The starting design was a 112-residue nanobody (VHH) against a putative quinol monooxygenase from Gammaproteobacteria, possibly just one domain of that protein. Every structure and effect described here came from prediction, not measurement, and real binding may differ.

Target sequence: MSIVVNLQSKAKPETTTKLISFIEEKLPAVRGFSGCMQVSICLNRDSGDLLFYEKWSSKEAHEKYLLNIQNNGVMAQLMSYLSDPPTVNYYESLDI

Starting nanobody: EVQLVESGGGLVQAGGSLRLSCVASGITVSTSFLAWYRQPPGNERDWVATIYANGEYYADSVKGRFTVSRDNAKNTLYLQMNSLEPEDTATYYCWDFYSNIWGQGTLVTVSS

The predicted pose of the binder on its target:
């Protein structure tokens, strides 16, 4: 079934506004990628913790998206705004 | 088990060069998404360079001075650092995206 994806990182305080603008610019592309069902961006302004909360049709669909942004430099550009590198975790949605 | 071991750090004069190595085990460097990060004293960790597939990407502060590369036969990631500046003083780390494993770091000190 669908899968929940968390991409977690930490925003650099001095470039948070640029990071938000960069994410906003790229959101249409991720939301239009095959298998993407939802992308929500969450920021803890006290800690700088940044969460991409996503739903995808499968883990494989998300992995294809990750490869796409690794190959075209979007991932590297994202990393330039972060103090911690992004980490990805996959979760099954429980029907409870 | 994934391990990354950095080496090659040391004291170097401004304008000098160093090559850092990151020897990997438990992953294959040729197919991995690998990056160099650095942490200047008293500051947050900062991205330096990334290598994946046919792409190499650099922070603006190091473009034209640093080169990331790999030796697939030795399963090793390199960072060639030229024209070093005192602002490059930091502990340098290699990192693997898929395992989320860091090396222990290697200290680079650039004196003026």

Residues are numbered sequentially along each chain, with no antibody numbering scheme.

The nanobody sat across a helical stretch of the target and the loop and strand that follow it. In CDR1, Phe33 lay against the target's Gln70, Met75 and Met79. In CDR2, Tyr52 met Leu67 and Gln70, while Tyr57 covered Gly73 and Ala76. From CDR3, Phe97 reached in among Leu66, Met75, Pro86 and Val88, Tyr98 hydrogen-bonded to Gln70, Trp95 rested on Pro85, and Asn100 touched Thr87.

The framework took part too. Trp47 lay over the target's Ala76, Met79 and Ser80, Tyr37 met Met79 and Pro85, Trp102 also leaned on Pro85, and Asp46 formed a salt bridge with Lys12. Each variant below was made from the best design at that point, the incumbent, and compared with it.

## Variant 1: Trp95Val

Trp95Val made predicted binding weaker. Valine still touched the target's Pro85, as the tryptophan had, but the rest of CDR3 suffered: Phe97 lost Leu66 and Val88, and Asn100 lost Thr87. A new salt bridge from the binder's Arg45 to the target's Asp84 did not make up for that. The large indole probably helped hold the loop in position, besides offering a flat face to the proline. Trp95 stayed.

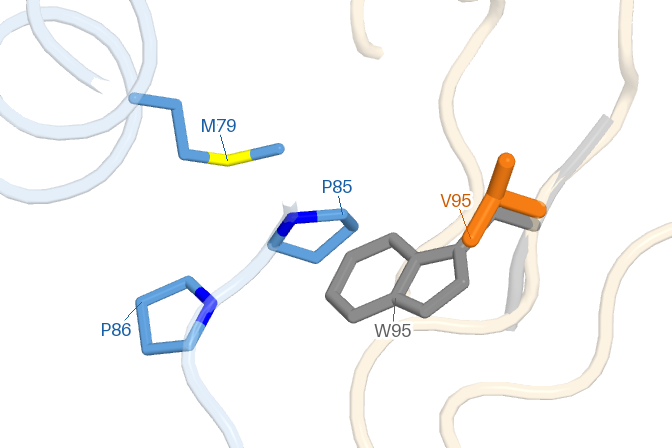
Trp95Val near the target's Met79, Pro85 and Pro86, with the old side chain in gray, the new one in orange and target residues in blue. These views use one predicted model apiece and draw its polar contacts as dashes; the text counts only contacts that most of the models share.

## Variant 2: Phe97Val

The Phe97Val variant's modelled grip on the target was far looser than before. Phenylalanine had occupied a hydrophobic patch formed by the target's Leu66, Met75, Pro86 and Val88, and with valine the complex had no reliable placement. Valine is nonpolar too, but it is short and presumably could not span that patch. The starting design remained the incumbent.

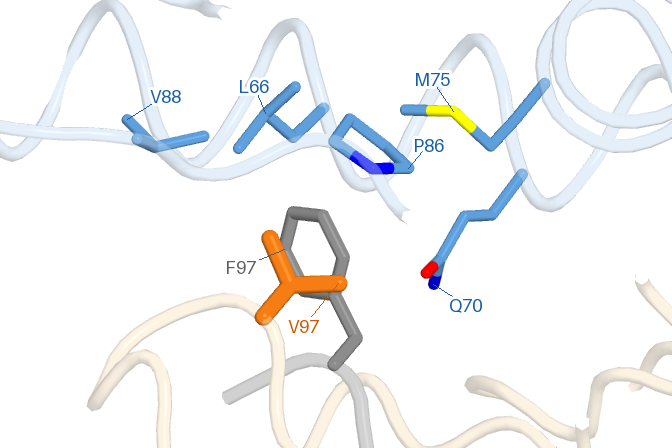
Phe97Val with the target's Leu66, Gln70, Met75, Pro86 and Val88.

## Variant 3: Tyr57Phe

The outcome of Tyr57Phe was a predicted gain in binding. The ring covered the target's Gly73 and Ala76 both before and after, and the binder's Arg45 picked up the salt bridge to Asp84. Glycine and alanine leave a shallow surface where an aromatic ring can lie close to the backbone. The tyrosine hydroxyl had no evident partner there, so removing it may have spared the cost of shielding a polar group from water. This variant became the incumbent.

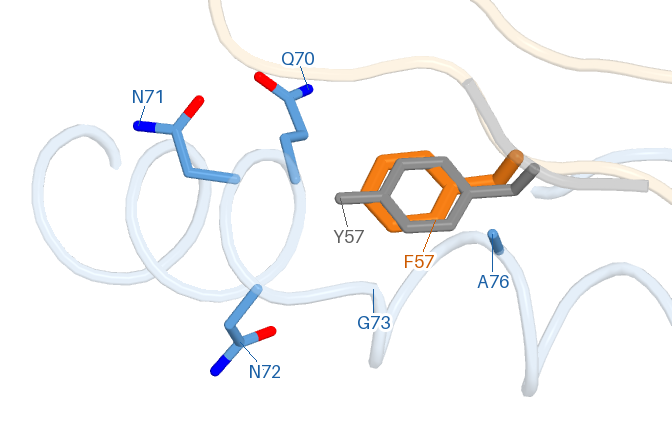
Tyr57Phe beside the target's Gln70, Asn71, Asn72, Gly73 and Ala76.

## Variant 4: Ser99Thr

Ser99Thr left computed binding about level with the incumbent. Neither serine nor threonine at this CDR3 position kept up a contact with the target, so the extra methyl group had little to act on. The binder's Trp95 gained a contact with the target's Pro86, to no clear benefit, and Ser99 was kept.

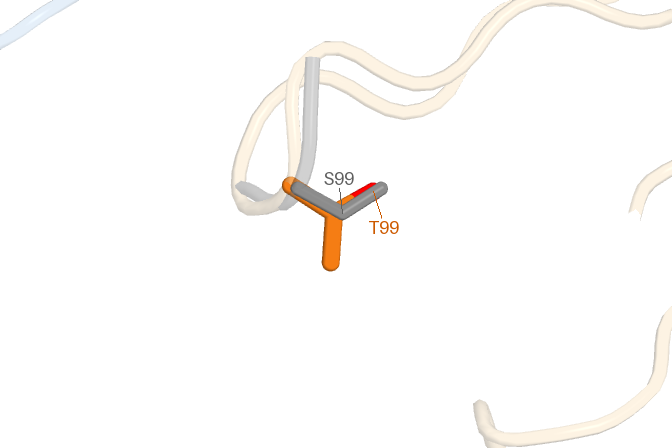
Ser99Thr, with no target residue near enough to be drawn.

## Variant 5: Phe97Ser

Phe97Ser made predicted binding much weaker, and no dependable bound arrangement emerged. The edit replaced the ring between the target's Leu66, Met75, Pro86 and Val88 with a small, polar side chain. That would leave the patch largely uncovered and offer a hydroxyl to residues with little use for one. The Phe57 design stayed in place.

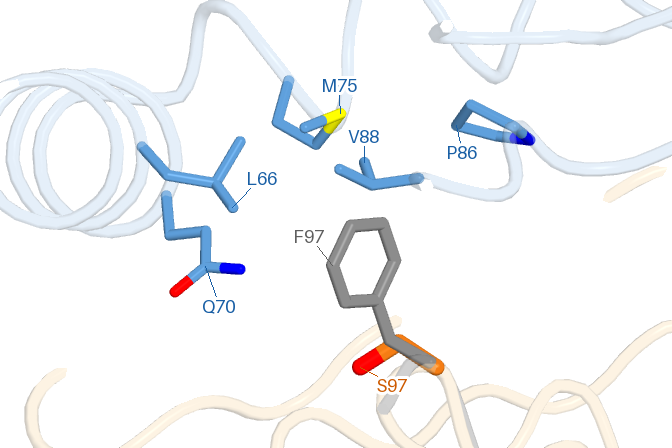
Phe97Ser laid onto the earlier design's pose, with the target's Leu66, Gln70, Met75, Pro86 and Val88.

## Variant 6: Phe33Leu

With Phe33Leu, the expected grip was far looser than the incumbent's. Leucine held on to the target's Gln70 but no longer reached Met75 or Met79, and an added contact between the binder's Trp95 and Pro86 did not compensate. Methionines mould well around aromatic rings, with the polarizable sulfur contributing to the attraction. Leucine probably lacked both the reach and the flat surface for this. The edit was dropped.

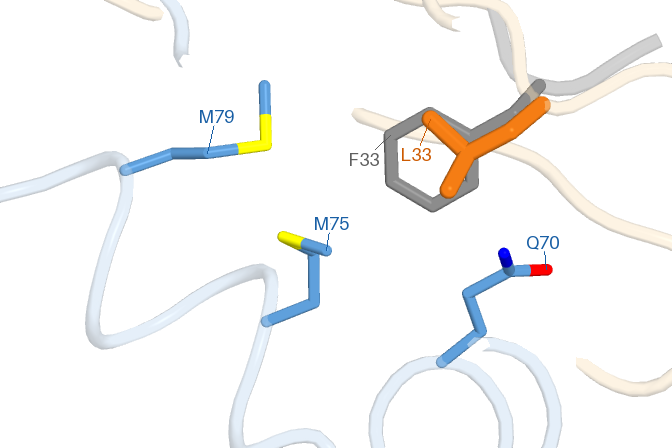
Phe33Leu facing the target's Gln70, Met75 and Met79.

## Variant 7: Phe97Ile

The result of Phe97Ile was a large loss of predicted binding. As with valine, the nanobody could not be placed on the target with any certainty. Isoleucine is strongly hydrophobic, so that property alone was evidently not enough for the patch around the target's Leu66 and Val88. Both side chains branch next to the backbone and fall short of a phenyl ring's reach. Phe97 was retained.

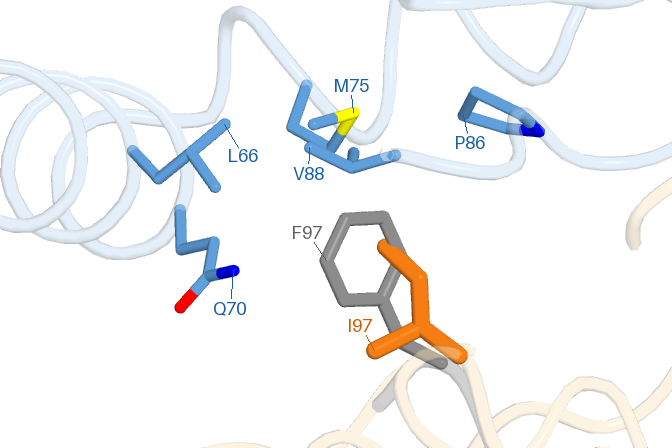
Phe97Ile with the target's Leu66, Gln70, Met75, Pro86 and Val88.

## Variant 8: Phe97Leu

Phe97Leu brought modelled binding down against the incumbent, though less severely than the other edits at this position. Leucine only grazed the target's Gln70 and Pro86, giving up the contacts with Leu66, Met75 and Val88. A hydrogen bond that the incumbent made from Asn54 in CDR2 to the target's Asn71 also disappeared. Leucine branches at the same carbon as phenylalanine, which may have made it the closest imitation, but it still left the patch underfilled. The incumbent stood.

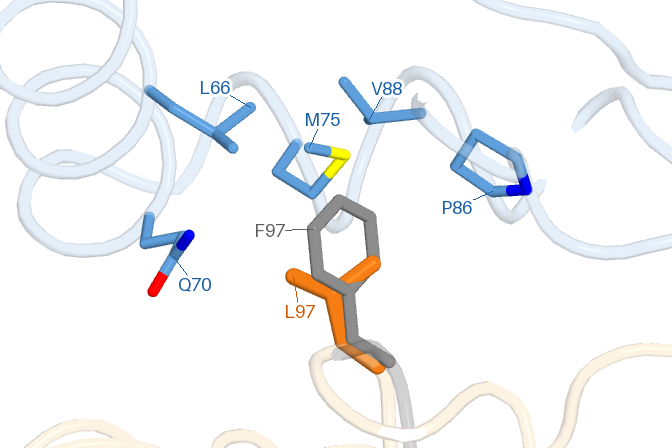
Phe97Leu among the target's Leu66, Gln70, Met75, Pro86 and Val88.

## Variant 9: Tyr52Ile

Tyr52Ile made computed binding much weaker. In the incumbent, the tyrosine lay along the target's Leu67, Gln70 and Asn71. Isoleucine kept the latter two but lost Leu67, and the neighbouring bond from the binder's Asn54 to Asn71 broke. This left a purely nonpolar, branched side chain against amides it could not hydrogen-bond with, possibly disturbing CDR2 as well. The edit was not carried forward.

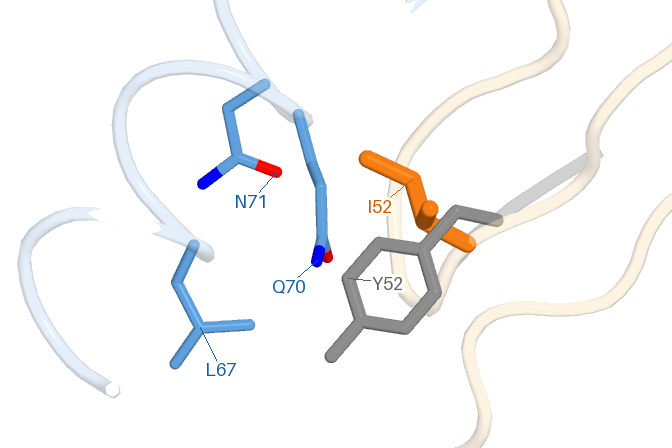
Tyr52Ile next to the target's Leu67, Gln70 and Asn71.

## Variant 10: Phe33Ile + Phe57Arg

The Phe33Ile + Phe57Arg variant's predicted hold was far looser than before, with no trustworthy docking. It removed both the ring against the target's Gln70, Met75 and Met79 and the ring over Gly73 and Ala76. Isoleucine may have shared leucine's shortcomings at position 33, and arginine brought a charge to an uncharged surface. Their effects could not be separated, and neither was kept.

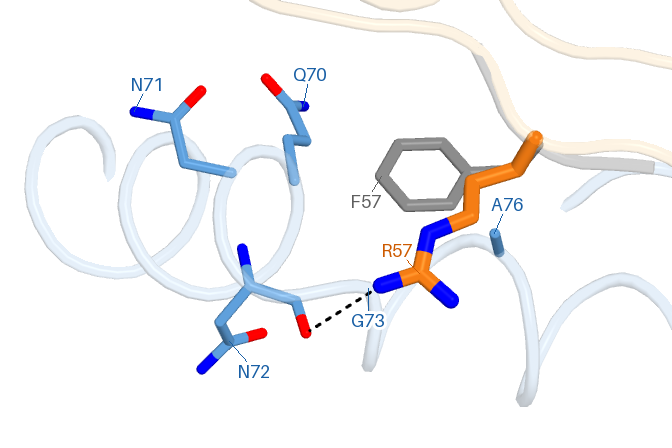
The Phe57Arg edit with the target's Gln70, Asn71, Asn72, Gly73 and Ala76.

## Variant 11: Tyr98Thr

The outcome of Tyr98Thr was no real change in expected binding. Tyrosine had hydrogen-bonded to the target's Gln70, whereas threonine made no lasting contact at all. A hydrogen bond near solvent can be worth little, because water readily replaces the lost partner, and that may have been the case here. With nothing gained, Tyr98 stayed.

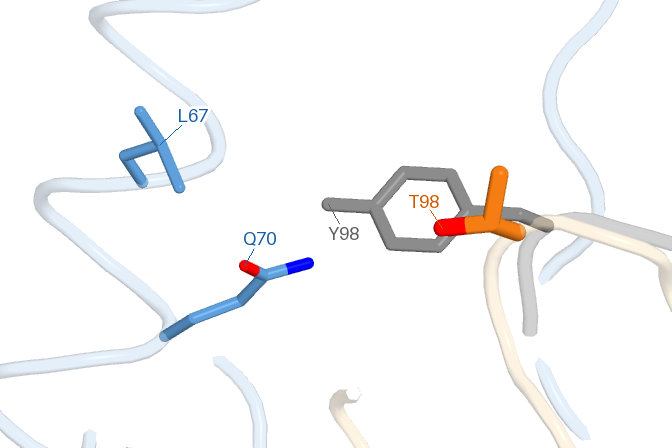
Tyr98Thr near the target's Leu67 and Gln70.

## Variant 12: Tyr52Trp

Tyr52Trp lowered predicted binding relative to the incumbent. Tryptophan touched the same target residues as tyrosine, Leu67, Gln70 and Asn71, so the contacts did not explain the drop. The larger ring reached no new partner and may simply have fitted less comfortably. The edit was set aside.

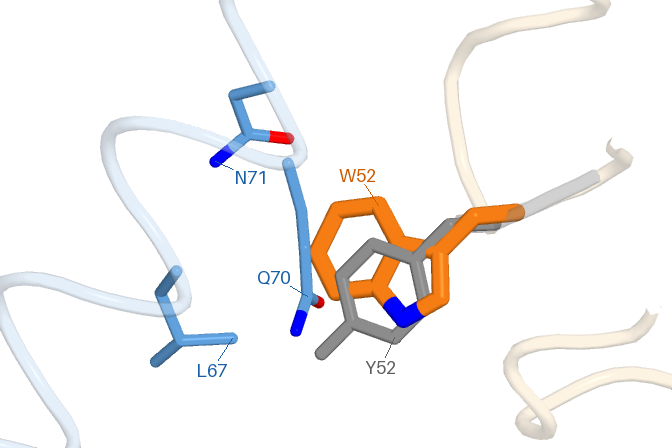
Tyr52Trp alongside the target's Leu67, Gln70 and Asn71.

## Variant 13: Phe33Arg

Phe33Arg made modelled binding much weaker and left the complex without a credible pose. Arginine is long enough to reach the surface that the phenylalanine had covered, but the target's Gln70, Met75 and Met79 offer no negative charge to balance it. Burying a guanidinium group between methionines was probably too costly. The incumbent was unchanged.

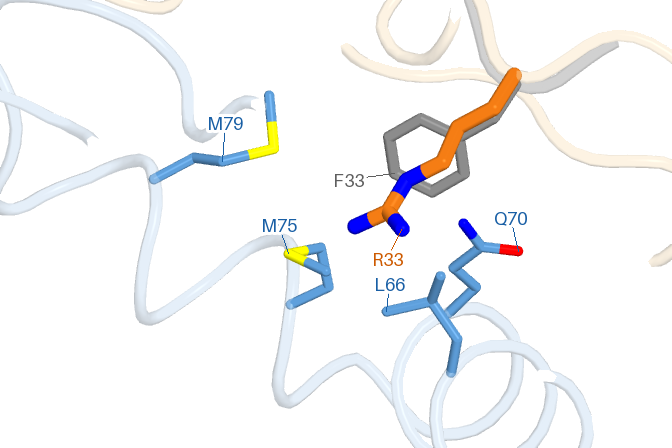
Phe33Arg laid onto the earlier design's pose, with the target's Leu66, Gln70, Met75 and Met79.

## Variant 14: Ala35Val + Tyr98Phe

For Ala35Val + Tyr98Phe, the computed grip was far looser than before, and the binding position became uncertain. The binder's Ala35, in CDR1, had only brushed the target's Met79, while Tyr98 had supplied a hydrogen bond to Gln70. Since Tyr98Thr had given up that bond at no clear cost, crowding by the bulkier valine is a plausible explanation. Neither edit was tested alone, however, so that remains an inference. Both were discarded.

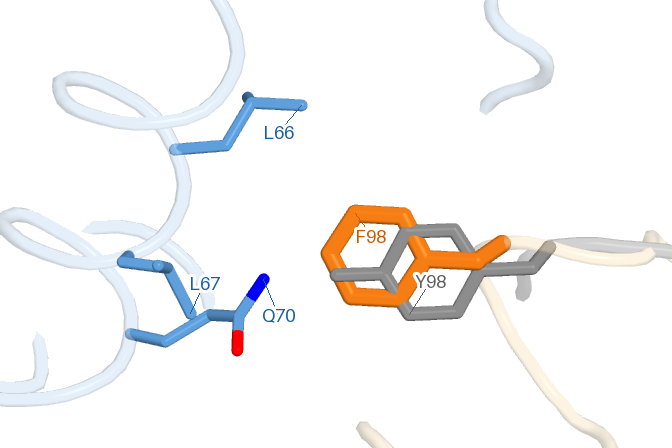
The Tyr98Phe edit with the target's Leu66, Leu67 and Gln70.

## Variant 15: Phe33Trp + Asn54Ser

The outcome of Phe33Trp + Asn54Ser was a large predicted loss of binding, with no well-defined complex. One edit enlarged the ring facing the target's Gln70, Met75 and Met79. The other shortened a CDR2 side chain that had both touched and hydrogen-bonded to Asn71. Either could have done harm, and this variant could not say which. The Phe57 design remained the incumbent.

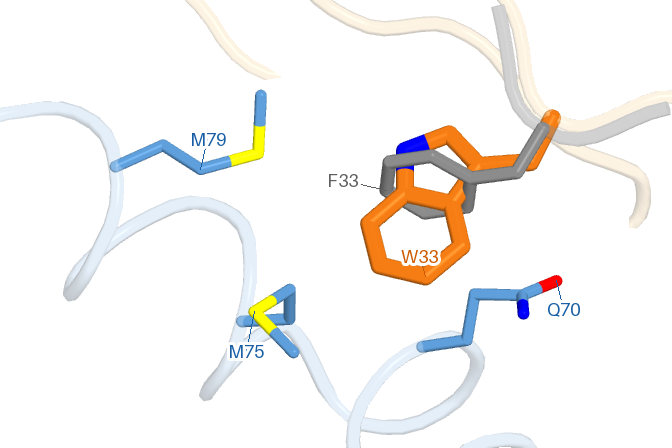
The Phe33Trp edit facing the target's Gln70, Met75 and Met79.

## Variant 16: Phe33Tyr

Phe33Tyr raised expected binding above the incumbent's. The ring kept its contacts with the target's Gln70, Met75 and Met79, and the residue gained a hydrogen bond to the backbone of Ala76. Tyrosine preserves the shape of phenylalanine while adding a polar tip. Unlike the hydroxyl removed at position 57, this one found a partner, which may account for the improvement. The design with Tyr33 and Phe57 became the incumbent.

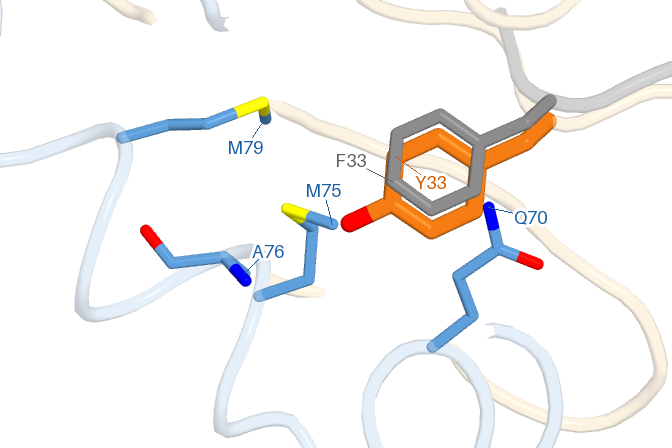
Phe33Tyr with the target's Gln70, Met75, Ala76 and Met79.

## Variant 17: Tyr33Trp

Tyr33Trp made predicted binding much weaker. Tryptophan still met the target's Gln70 and Met75 but lost Met79 and the bond to Ala76. The disturbance spread across the binder: Tyr52 lost Leu67, Phe57 lost Asn72 and Trp95 lost Met79. Phe97 and Tyr98 picked up contacts with Pro86 and Leu66 respectively, without rescuing the variant.

The indole seemed too large for the space, shifting how the nanobody sat. That also suggested Trp33 could have been enough to sink variant 15. Tyr33 was kept.

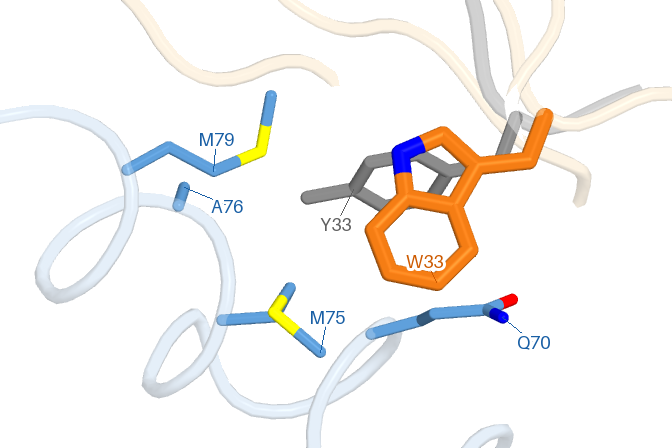
Tyr33Trp with the target's Gln70, Met75, Ala76 and Met79.

## Variant 18: Tyr52Asn + Glu56Ile

The Tyr52Asn + Glu56Ile variant's modelled grip was tighter than before. At position 52, the ring lying along the target's Leu67, Gln70 and Asn71 gave way to an amide that hydrogen-bonded to Gln70 and Asn71. Position 56, also in CDR2, had no consistent target contact as either glutamate or isoleucine. Elsewhere on the binder, Thr50 gained a contact with Met79, Phe57 with Asn71 and Phe97 with Pro86.

Amides both donate and accept hydrogen bonds, so asparagine suits this polar spot. It gave up Leu67 just as isoleucine had, which suggests that polar pairing mattered more than that contact. Still, Ile56 may have helped indirectly, and the gain belongs to the pair. Both edits were kept.

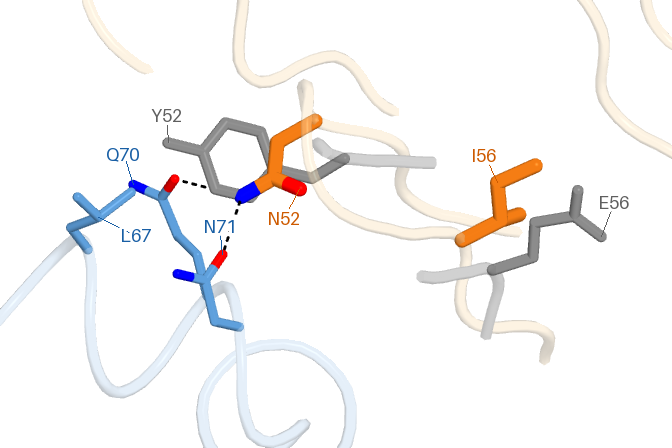
Tyr52Asn + Glu56Ile, with the target's Leu67, Gln70 and Asn71.

## The resulting design and what this target wants

The best design overall was that last variant, carrying Phe33Tyr + Tyr52Asn + Glu56Ile + Tyr57Phe. Its predicted binding was far better than the starting design's, and its interface was modelled with confidence. Tyr33 still lay against the target's Gln70, Met75 and Met79, although its hydrogen bond to Ala76 was no longer evident.

Final nanobody: EVQLVESGGGLVQAGGSLRLSCVASGITVSTSYLAWYRQPPGNERDWVATINANGIFYADSVKGRFTVSRDNAKNTLYLQMNSLEPEDTATYYCWDFYSNIWGQGTLVTVSS

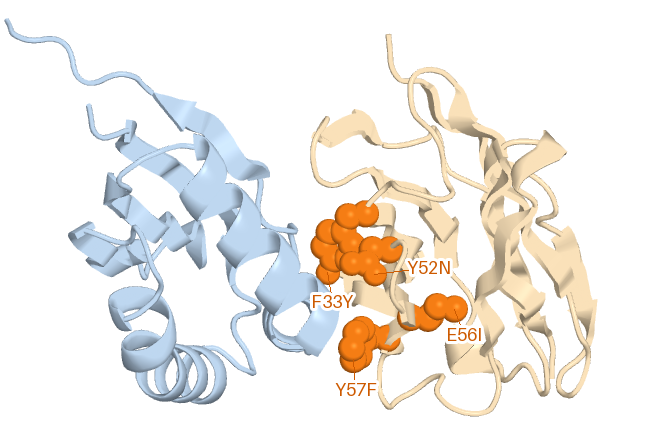
The whole final complex, with the target in pale blue, the binder in pale orange and the side chains that differ from the start as orange spheres.

Above all, the predictions favored well-fitted aromatic rings at binder positions 97 and 33. Position 97 needed phenylalanine to span the target's Leu66, Met75, Pro86 and Val88, and every smaller replacement did worse. Position 33 preferred tyrosine, then phenylalanine, against Met75 and Met79. Trp95 was worth keeping over Pro85, and phenylalanine beat tyrosine at position 57, over Gly73 and Ala76.

At the target's Gln70 and Asn71, the favored arrangement was hydrogen bonding from the binder's Asn52 and Asn54, with the caveat that Asn52 was only seen together with Ile56. Binder positions 98 and 99 each tolerated threonine. The framework contacts went untested but persisted in the final model: Trp47 on the helix, Tyr37 and Trp102 on Pro85, and salt bridges from Arg45 to Asp84 and from Asp46 to Lys12.

The predictions argued against trading the rings at 33, 95 or 97 for aliphatic side chains, putting a positive charge at 33, using tryptophan at 33 or 52, or placing isoleucine at 52. Extra bulk at 35 was also suspect, though never tested alone.